The site on ribosome maturation factor RimP from Corynebacterium poses a problem of mixed chemistry: a strand offers backbone hydrogen bonds, while the neighbouring helices and loops set hydrophobic side chains among acidic ones. The binder is a 66-residue miniprotein. All structures and binding effects here are computed estimates that only experiment could confirm.

Target: MALPSEQTLHDIAAEIGTPWGIFPLRVKTTLAGAKSTVTVVVDSEKEPDIDAVGEFSTALSQEFDAREERGELDFGAGYNLEVTTPGIDEPLVKPYQWARNQGRLAAITLTDGTTETVRIGSMSPDGERLAVVYSQGPKGNKKAAKKIVNLRDIARAVVEIEFNGAPKNEAALSAEPFEE

Starting binder: MDEYLEITVTGELARRNPDYVLYLRVRPGVVFVFVRDGRFHVEHDPDVEVEVVFHDDGSVTVRVKV

Computed backbone of the complex, before any changes:
Amino acid sequence: MALPSEQTLHDIAAEIGTPWGIFPLRVKTTLAGAKSTVTVVVDSEKEPDIDAVGEFSTALSQEFDAREERGELDFGAGYNLEVTTPGIDEPLVKPYQWARNQGRLAAITLTDGTTETVRIGSMSPDGERLAVVYSQGPKGNKKAAKKIVNLRDIARAVVEIEFNGAPKNEAALSAEPFEE
Amino acid sequence: MDEYLEITVTGELARRNPDYVLYLRVRPGVVFVFVRDGRFHVEHDPDVEVEVVFHDDGSVTVRVKV
């Protein structure tokens, strides 16, 4: 049994999501038992609206069913559809991901292998550079400072869980407009 | 033979992602898992057989007959 290609389902999801500003990050199909599960991880450049994701998911399901009735898709014994937003461990790669997470902590690994925790600041207009807030100084007397990082120098970045709210000075620095 | 989908979503996700959504379509209907006020909520069509466990740590496990 051959499921529809993940790329084909991805392209359909991208088309369907346009009215809501919702786009697929990835589509995965798994075959377990008699039915398939199609998992679509979606995102949006603005903060996702819970109702919008629900409406998108209904529309996507209806489109998959319609294409199957027309013989354009074949899920065999049938399928279950799972649509979800990214988890907390979704890597920050594209400018919109960084922008939406402004003010949050991120663990970054630079291309030279060094790792540091920074607070995400503003993005440069061209999307190539990021202002970050970091702490420096002796333990018990650390002070917040800003620096600029080129996105091309970041090999990996993931939002960190912050159990307490951001310190007010760090929040203020991270909210500042981008300045070279 | 009865088959089940089982999904567990962590309480940390609910606290950090107030816009989190999981939409699951099975036969005969839909299960919708979302966050409101930092807690998971589960809604489903009446004909869908669902077992939901809200754990003490804030996670939720949803087991859906498919």
């Amino acid at each position: 049994m051959a499921l529809p290609s993940e790329q084909t389902l991805h392209d359909i999801a991208a088309e369907i999501g346009t009215p809501w500003g919702i786009f697929p990050l990835r589509v995965k199909t798994t075959l377990a038992g008699a039915k398939s599960t199609v998992t679509v991880v979606v995102d949006s450049e603005k903060e996702p609206d819970i109702d919008a994701v629900g409406e998108f998911s209904t529309a996507l399901s209806q489109e998959f069913d319609a294409r199957e009735e027309r013989g354009e898709l074949d899920f065999g014994a049938g399928y279950n559809l799972e649509v979800t937003t990214p988890g907390i461990d979704e890597p920050l790669v594209k400018p919109y991901q960084w922008a939406r997470n402004q003010g949050r902590l991120a663990a970054i690994t630079l291309t030279d292998g060094t790792t540091e925790t920074v607070r995400i600041g503003s993005m440069s207009p061209d999307g190539e550079r990021l202002a970050v807030v970091y702490s420096q100084g002796p333990k018990g007397n650390k002070k917040a400072a800003k620096k600029i990082v080129n996105l091309r120098d970041i090999a990996r970045a993931v939002v960190e869980i912050e159990f307490n709210g951001a310190p007010k000075n760090e929040a203020a620095l991270s909210a500042e407009p981008f300045e070279e | 033979m009865d088959e089940y989908l089982e999904i567990t979503v962590t309480g940390e996700l609910a606290r950090r992602n107030p816009d989190y959504v999981l939409y699951l379509r099975v036969r005969p209907g839909v299960v919708f898992v979302f966050v409101r006020d930092g807690r998971f909520h589960v809604e489903h069509d009446p004909d869908v057989e669902v077992e939901v466990v809200f754990h003490d740590d804030g996670s939720v496990t949803v087991r859906v007959k498919v």

In the starting model, the binder's second strand pairs with the target's backbone at Leu81, Val83 and Thr85, and its helix reaches the target's Ile88 and Ile161. Every replacement is in the binder, and each variant is built on the running best.

## Positions 5 and 24

Leucine 5 goes to isoleucine and leucine 24 to phenylalanine. Leu5 grazes the target's Thr37 and Asn80, and Leu24 rests against its Glu82. The variant is predicted to bind worse than the starting design. It cannot be placed reliably, so contacts offer no explanation.

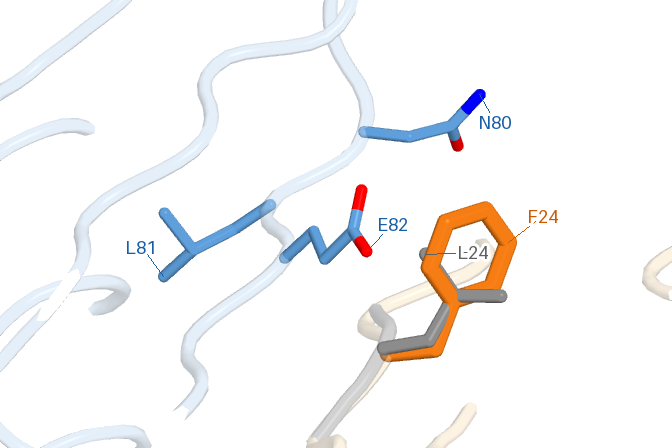
Leucine 24 to phenylalanine near the target's Asn80, Leu81 and Glu82, with the old side chain gray, the new one orange and target residues blue. In every panel, a dashed line is a polar contact in that particular model; a bond that most other predictions lack is treated as absent in the text.

## Positions 12, 22 and 23

Glutamate 12 goes to lysine, leucine 22 to alanine and tyrosine 23 to aspartate. Glu12 has no steady partner, Leu22 touches the target's Glu82, and Tyr23 covers its Ser57 and Val83. Against the running best, predicted binding is weaker. No dependable pose emerges; trading a ring for a charge beside Val83 is one possible cause.

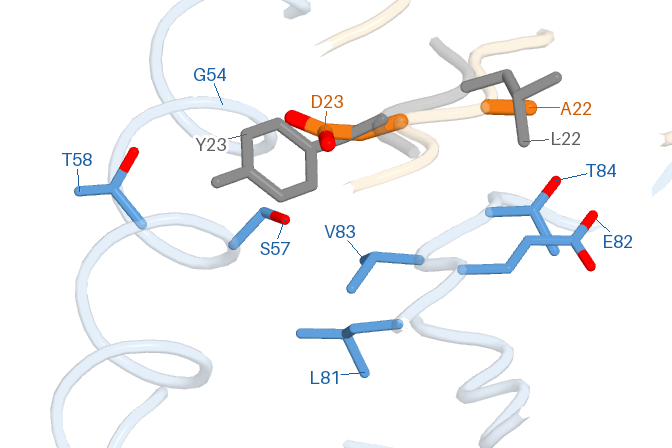
Tyrosine 23 to aspartate and leucine 22 to alanine, with the target's Ser57, Glu82 and Val83.

## Position 34

Phenylalanine 34, which lies against the target's Ile50, goes to leucine. The computed outcome is negative for binding. The pose becomes uncertain, suggesting that the smaller side chain covers Ile50 poorly or supports the binder's sheet less well.

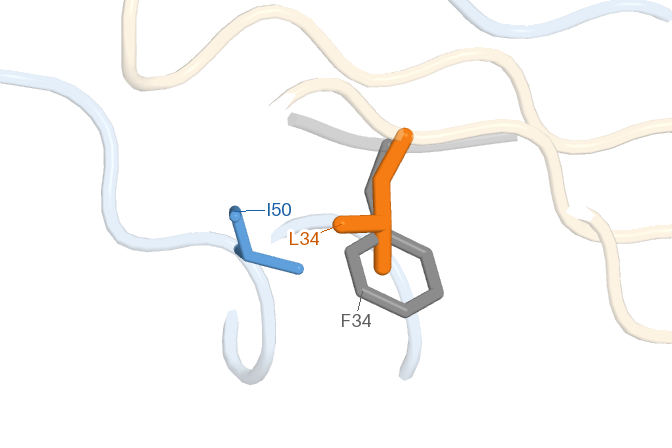
Phenylalanine 34 to leucine beside the target's Ile50.

## Positions 3, 22 and 34

Glutamate 3 goes to aspartate, leucine 22 to glutamate and phenylalanine 34 to tyrosine. The old residues meet the target's Ala34 backbone, Glu82 and Ile50, respectively. Modelled binding holds steady, and the starting design stays. All three contacts survive. Glu22 also hydrogen-bonds to the target's Thr84, perhaps offsetting repulsion from Glu82.

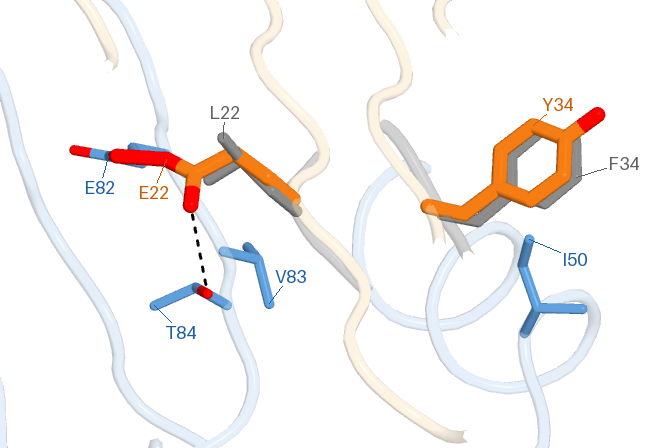
Leucine 22 to glutamate and phenylalanine 34 to tyrosine, with the target's Ile50, Glu82 and Thr84.

## Positions 21, 23 and 25

Valine 21 goes to asparagine, tyrosine 23 to methionine and arginine 25 to threonine. These strand residues face the target's Ile50 and Val53, Ser57 and Val83, and Ser61, respectively. The variant is expected to bind worse than the running best. Its placement is unreliable, and the three changes cannot be separated.

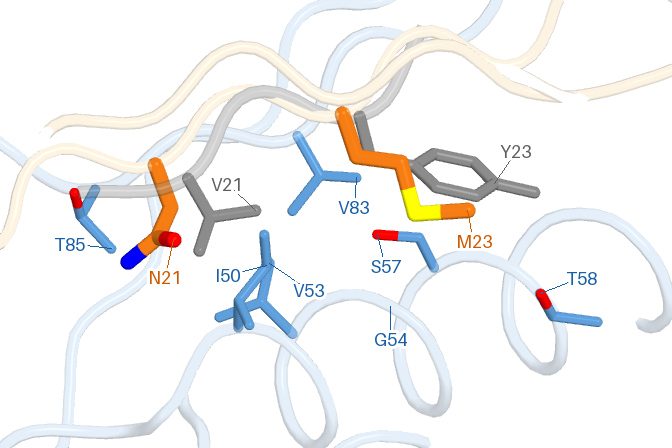
Tyrosine 23 to methionine and valine 21 to asparagine, with the target's Ile50, Val53, Ser57 and Val83.

## Positions 13 and 18

Leucine 13, in the helix, goes to tyrosine, and proline 18, in the following loop, to leucine. Neither old residue touches the target consistently. The variant is predicted to bind much more tightly and becomes the running best.

Tyr13 lies against the target's Ile88 and hydrogen-bonds to its backbone, while Leu18 brushes Ile88 and Ile161. The binder's Arg16 exchanges Ile88 for the target's Phe163. The pair plausibly helps by covering this hydrophobic patch, though neither replacement is tested alone.

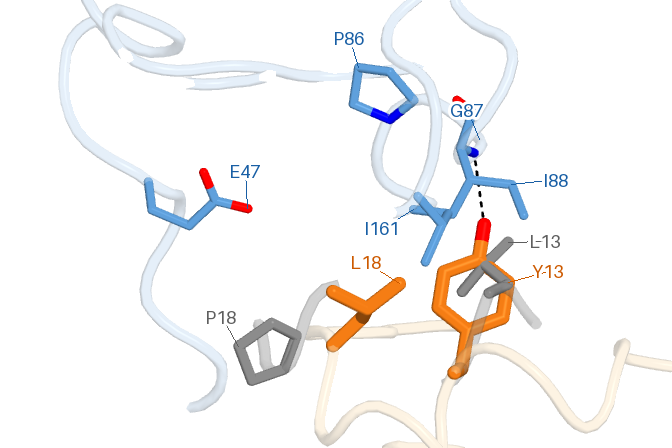
Leucine 13 to tyrosine and proline 18 to leucine, with the target's Ile88 and Ile161.

## Positions 24, 25 and 27

Leucine 24 goes to lysine, arginine 25 to phenylalanine and arginine 27 to glycine. Leu24 touches the target's Glu82, and Arg27 sits near its Lys35. Arg25 now hydrogen-bonds to the target's Ser61 and Tyr79 and forms a salt bridge with Asp65. The computed outcome is strongly negative, with no trustworthy pose. Phenylalanine cannot supply those polar side-chain bonds, which may be part of the cost.

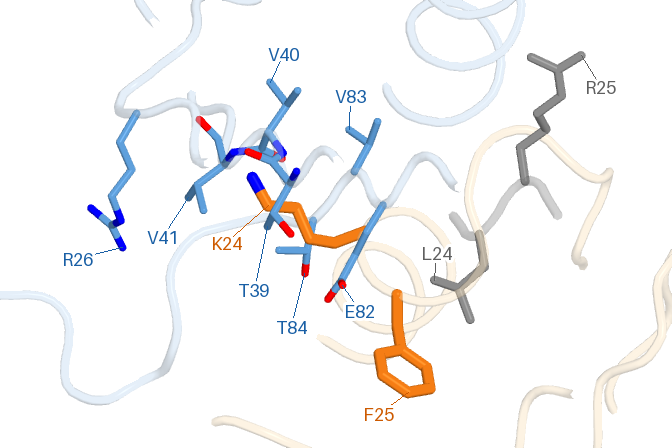
Arginine 25 to phenylalanine and leucine 24 to lysine, laid onto the earlier design's pose, with the target's Thr39, Val41, Glu82 and Thr84.

## Positions 12 and 18

Glutamate 12 goes to arginine and leucine 18 to lysine. Glu12 now touches the target's Ile88, and Leu18 skims Ile88 and Ile161. Predicted binding deteriorates sharply. Arg12 reaches Ile161, but Lys18 finds no steady partner, and the binder's Arg16 loses the target's Ile161 and Phe163. Added positive charge near Arg16 may unsettle this patch.

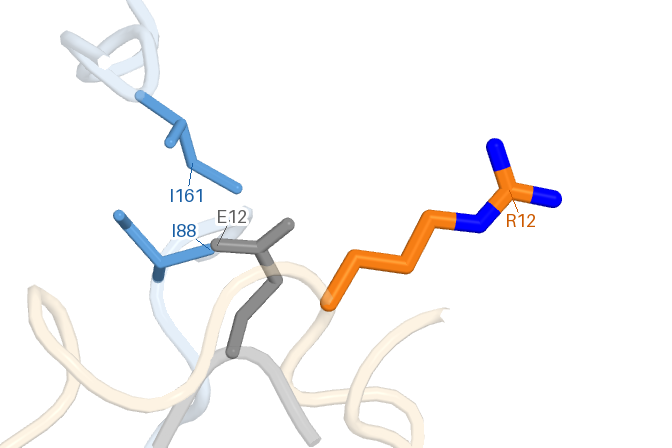
Glutamate 12 to arginine, with the target's Ile88 and Ile161.

## Position 19

Aspartate 19, a loop residue close to the target's Glu47, goes to leucine. The variant is predicted to bind far better and becomes the running best.

Leu19 nestles against the target's Glu47, Pro48 and Thr85, and the binder's Val21 gains packing and a backbone hydrogen bond with Thr85. This single replacement likely does two jobs, removing repulsion between carboxylates and adding nonpolar contact where the strand pairing begins.

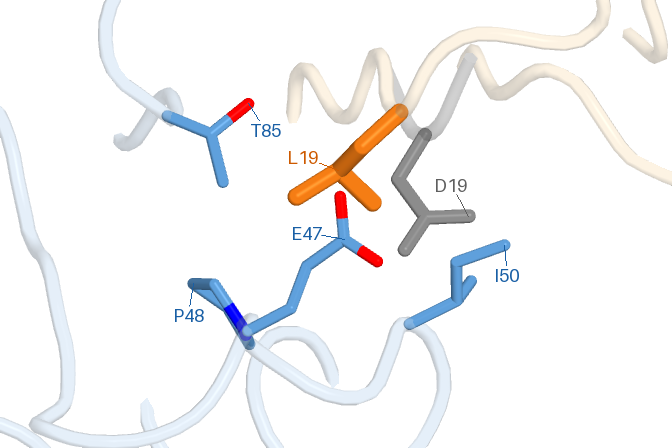
Aspartate 19 to leucine, with the target's Glu47, Pro48 and Thr85.

## Position 23

Tyrosine 23 goes to tryptophan. The tyrosine now touches the target's Ser57 and hydrogen-bonds to Thr58. Variant and running best are predicted to bind about the same, so tyrosine stays. Trp23 spreads over the target's Ser57, Thr58, Ser61, Leu81 and Val83, but the wider contact may only repay the lost hydrogen bond.

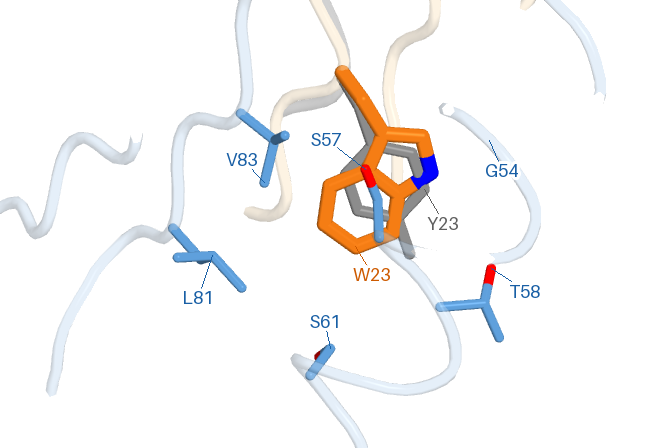
Tyrosine 23 to tryptophan, with the target's Ser57, Thr58, Ser61, Leu81 and Val83.

## Positions 23 and 26

Tyrosine 23, beside the target's Ser57 and Thr58, again goes to tryptophan, while valine 26, against its Asn80, goes to threonine. The computed outcome is strongly negative.

The pose shifts: Trp23 pairs with the target's Leu81 backbone instead of Val83, Thr26 meets its Gly78, and Tyr13 loses the hydrogen bond to Ile88. Since tryptophan alone is neutral, threonine is implicated, at least in this combination. A polar group here may let the strand slip out of register.

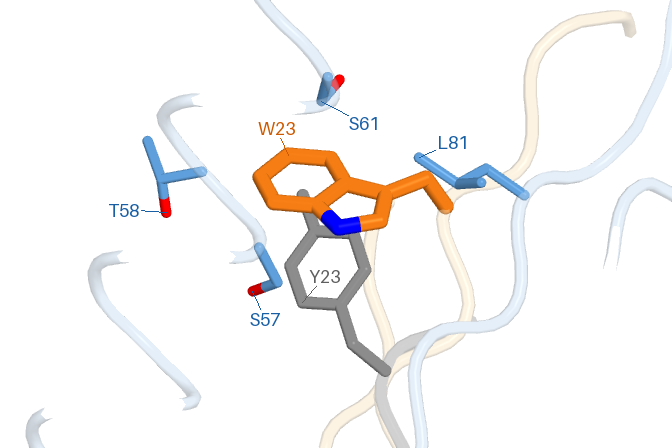
Tyrosine 23 to tryptophan, with the old binder laid onto the new pose and the target's Ser57, Thr58, Ser61 and Leu81 drawn.

## Positions 21 and 66

Valine 21 and valine 66 both go to alanine. Val21 touches the target's Ile50, Val53 and Thr85, and Val66 its Asn80. Modelled binding holds steady, and the running best stands. Ala66 only grazes Asn80. Ala21 loses the packing but keeps its backbone bonds to the target's Thr84 and Thr85, which seem to matter more.

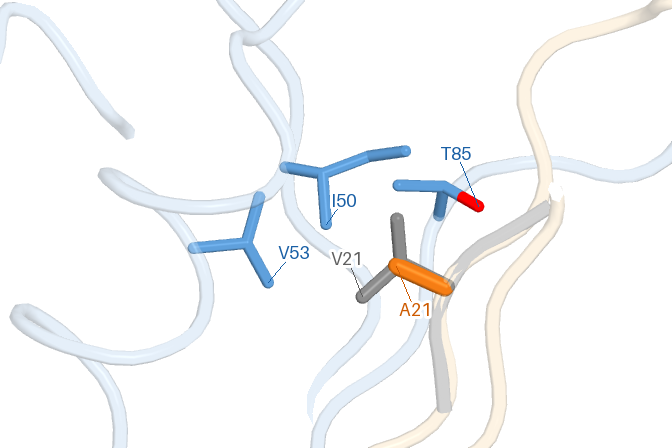
Valine 21 to alanine, with the target's Ile50, Val53 and Thr85.

## Positions 25 and 27

Arginine 25 and arginine 27 both go to lysine. Arg25 bonds to the target's Ser61, Tyr79 and Asp65, while Arg27 brushes its Ala77 and Asn80. The variant is expected to bind about equally and is not carried forward. Lys25 keeps the Ser61 hydrogen bond and Asp65 salt bridge, suggesting that either long cation serves. Lys27 remains peripheral.

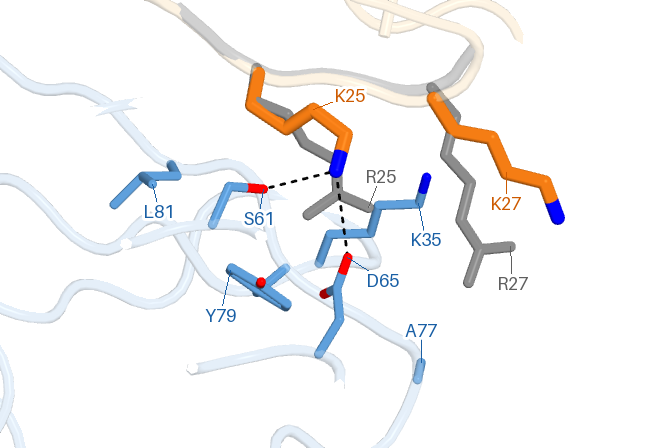
Arginines 25 and 27 to lysine, with the target's Lys35, Ser61, Asp65 and Tyr79.

## Positions 10, 16 and 23

Threonine 10 goes to alanine, arginine 16 to phenylalanine and tyrosine 23 to tryptophan. Thr10 has no steady partner, Arg16 lies against the target's Ile161 and Phe163, and Tyr23 meets its Ser57 and Thr58. Predicted binding is tighter, and all three replacements enter the running best.

Phe16 keeps both partners, Trp23 again spreads as far as the target's Leu81 and Val83, and the binder's Glu12 gains Ile161. Ala10 stays out of contact. Tryptophan alone is neutral, so a nonpolar ring suiting the hydrophobic patch at position 16 is a plausible explanation, although no variant isolates it.

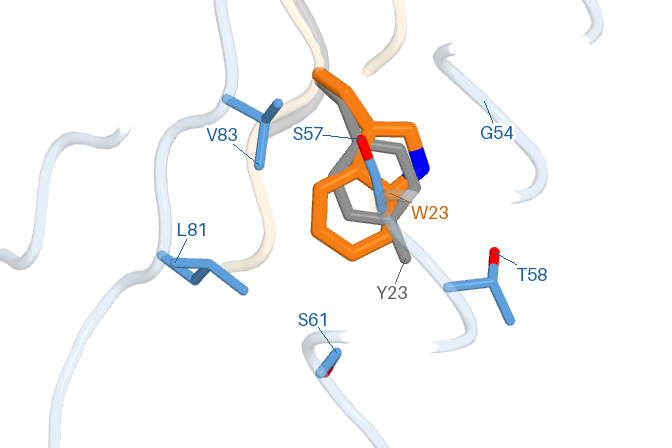
Tyrosine 23 to tryptophan, with the target's Ser57, Thr58, Ser61, Leu81 and Val83.

## Positions 13 and 25

Tyrosine 13 goes to phenylalanine and arginine 25 to leucine. Tyr13 hydrogen-bonds to the target's Ile88 backbone, and Arg25 bonds to its Ser61 and Asp65. The computed outcome is strongly negative, and the pose is unresolved. Both replacements remove a polar anchor, so either or both could be responsible.

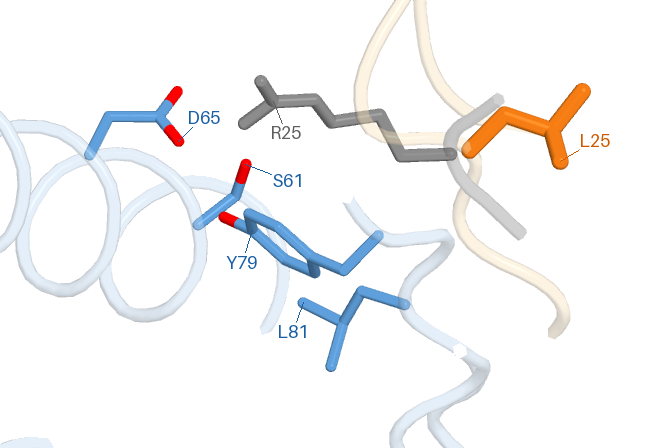
Arginine 25 to leucine, with the target's Ser61, Asp65, Tyr79 and Leu81.

## Position 34

Phenylalanine 34, against the target's Ile50, goes to tyrosine. Modelled binding holds steady, and phenylalanine stays. Tyr34 keeps the contact. Set beside the leucine variant, this suggests that an aromatic ring is what counts.

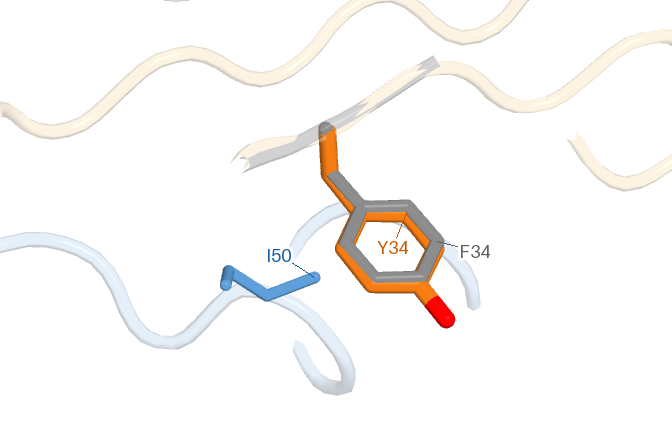
Phenylalanine 34 to tyrosine beside the target's Ile50.

## Positions 21 and 58

Valine 21 goes to alanine and glycine 58 to arginine. Val21 touches the target's Ile50, Val53 and Thr85, whereas Gly58 has no steady partner. The variant is predicted to bind about equally and is not adopted. Ala21 again preserves the backbone bonds, and Arg58 makes no lasting contact.

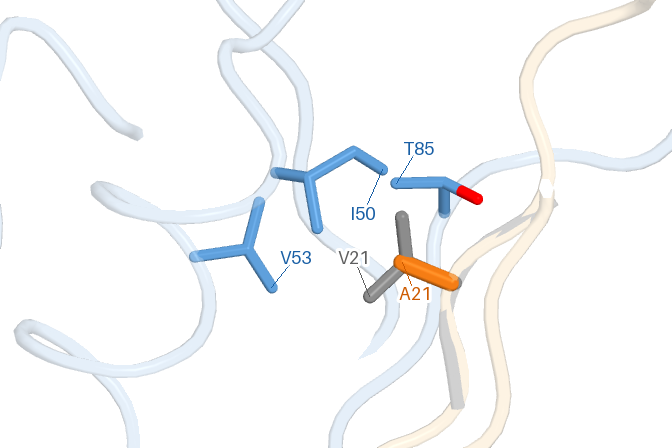
Valine 21 to alanine, with the target's Ile50, Val53 and Thr85.

## Positions 3, 13 and 19

Glutamate 3 goes to leucine, tyrosine 13 to tryptophan and leucine 19 to glutamate. Glu3 now lacks a steady partner, Tyr13 bonds to the target's Ile88, and Leu19 meets its Glu47, Pro48 and Thr85. Predicted binding is much weaker, and no reliable pose is found. Returning an acid beside Glu47 and losing the tyrosine hydroxyl are both plausible causes.

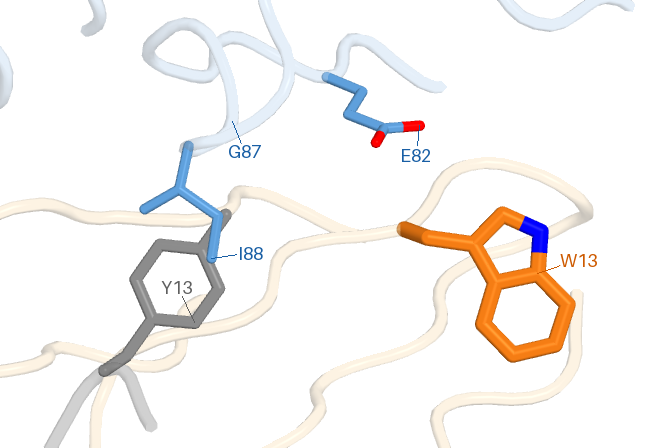
Tyrosine 13 to tryptophan, laid onto the earlier design's pose, with the target's Glu82, Gly87 and Ile88.

## What this target wants

The best design overall carries Ala10, Tyr13, Phe16, Leu18, Leu19 and Trp23. Its interface is modelled with confidence, and it is predicted to bind far better than the start.

Final binder: MDEYLEITVAGEYARFNLLYVLWLRVRPGVVFVFVRDGRFHVEHDPDVEVEVVFHDDGSVTVRVKV

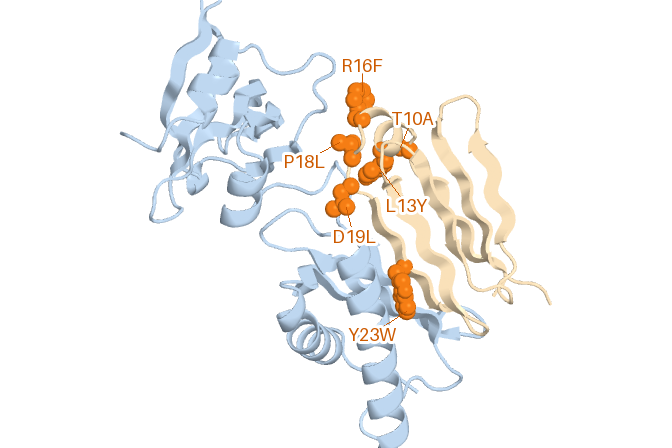
The final complex, with the target pale blue, the binder pale orange and side chains that differ from the start as orange spheres.

The predictions favor a binder strand held in register against the target's Leu81, Val83 and Thr85. Along that strand, they favor valine or alanine at position 21, tyrosine or tryptophan at 23, arginine or lysine at 25 for the target's Ser61 and Asp65, and valine at 26. An aromatic ring at binder position 34 covers the target's Ile50.

The largest predicted gains come from the binder's helix and following loop: Leu19 beside the target's Glu47 and Pro48, and Tyr13 together with Leu18 at its Ile88 and Ile161. Phe16 extends that cover to the target's Phe163.

The predictions argue against an acid at binder position 19 and leucine at 34. On evidence from combined replacements only, they also disfavor added positive charge at 12 and 18, threonine at 26, and losing the hydroxyl at 13, the ring at 23 or the cation at 25.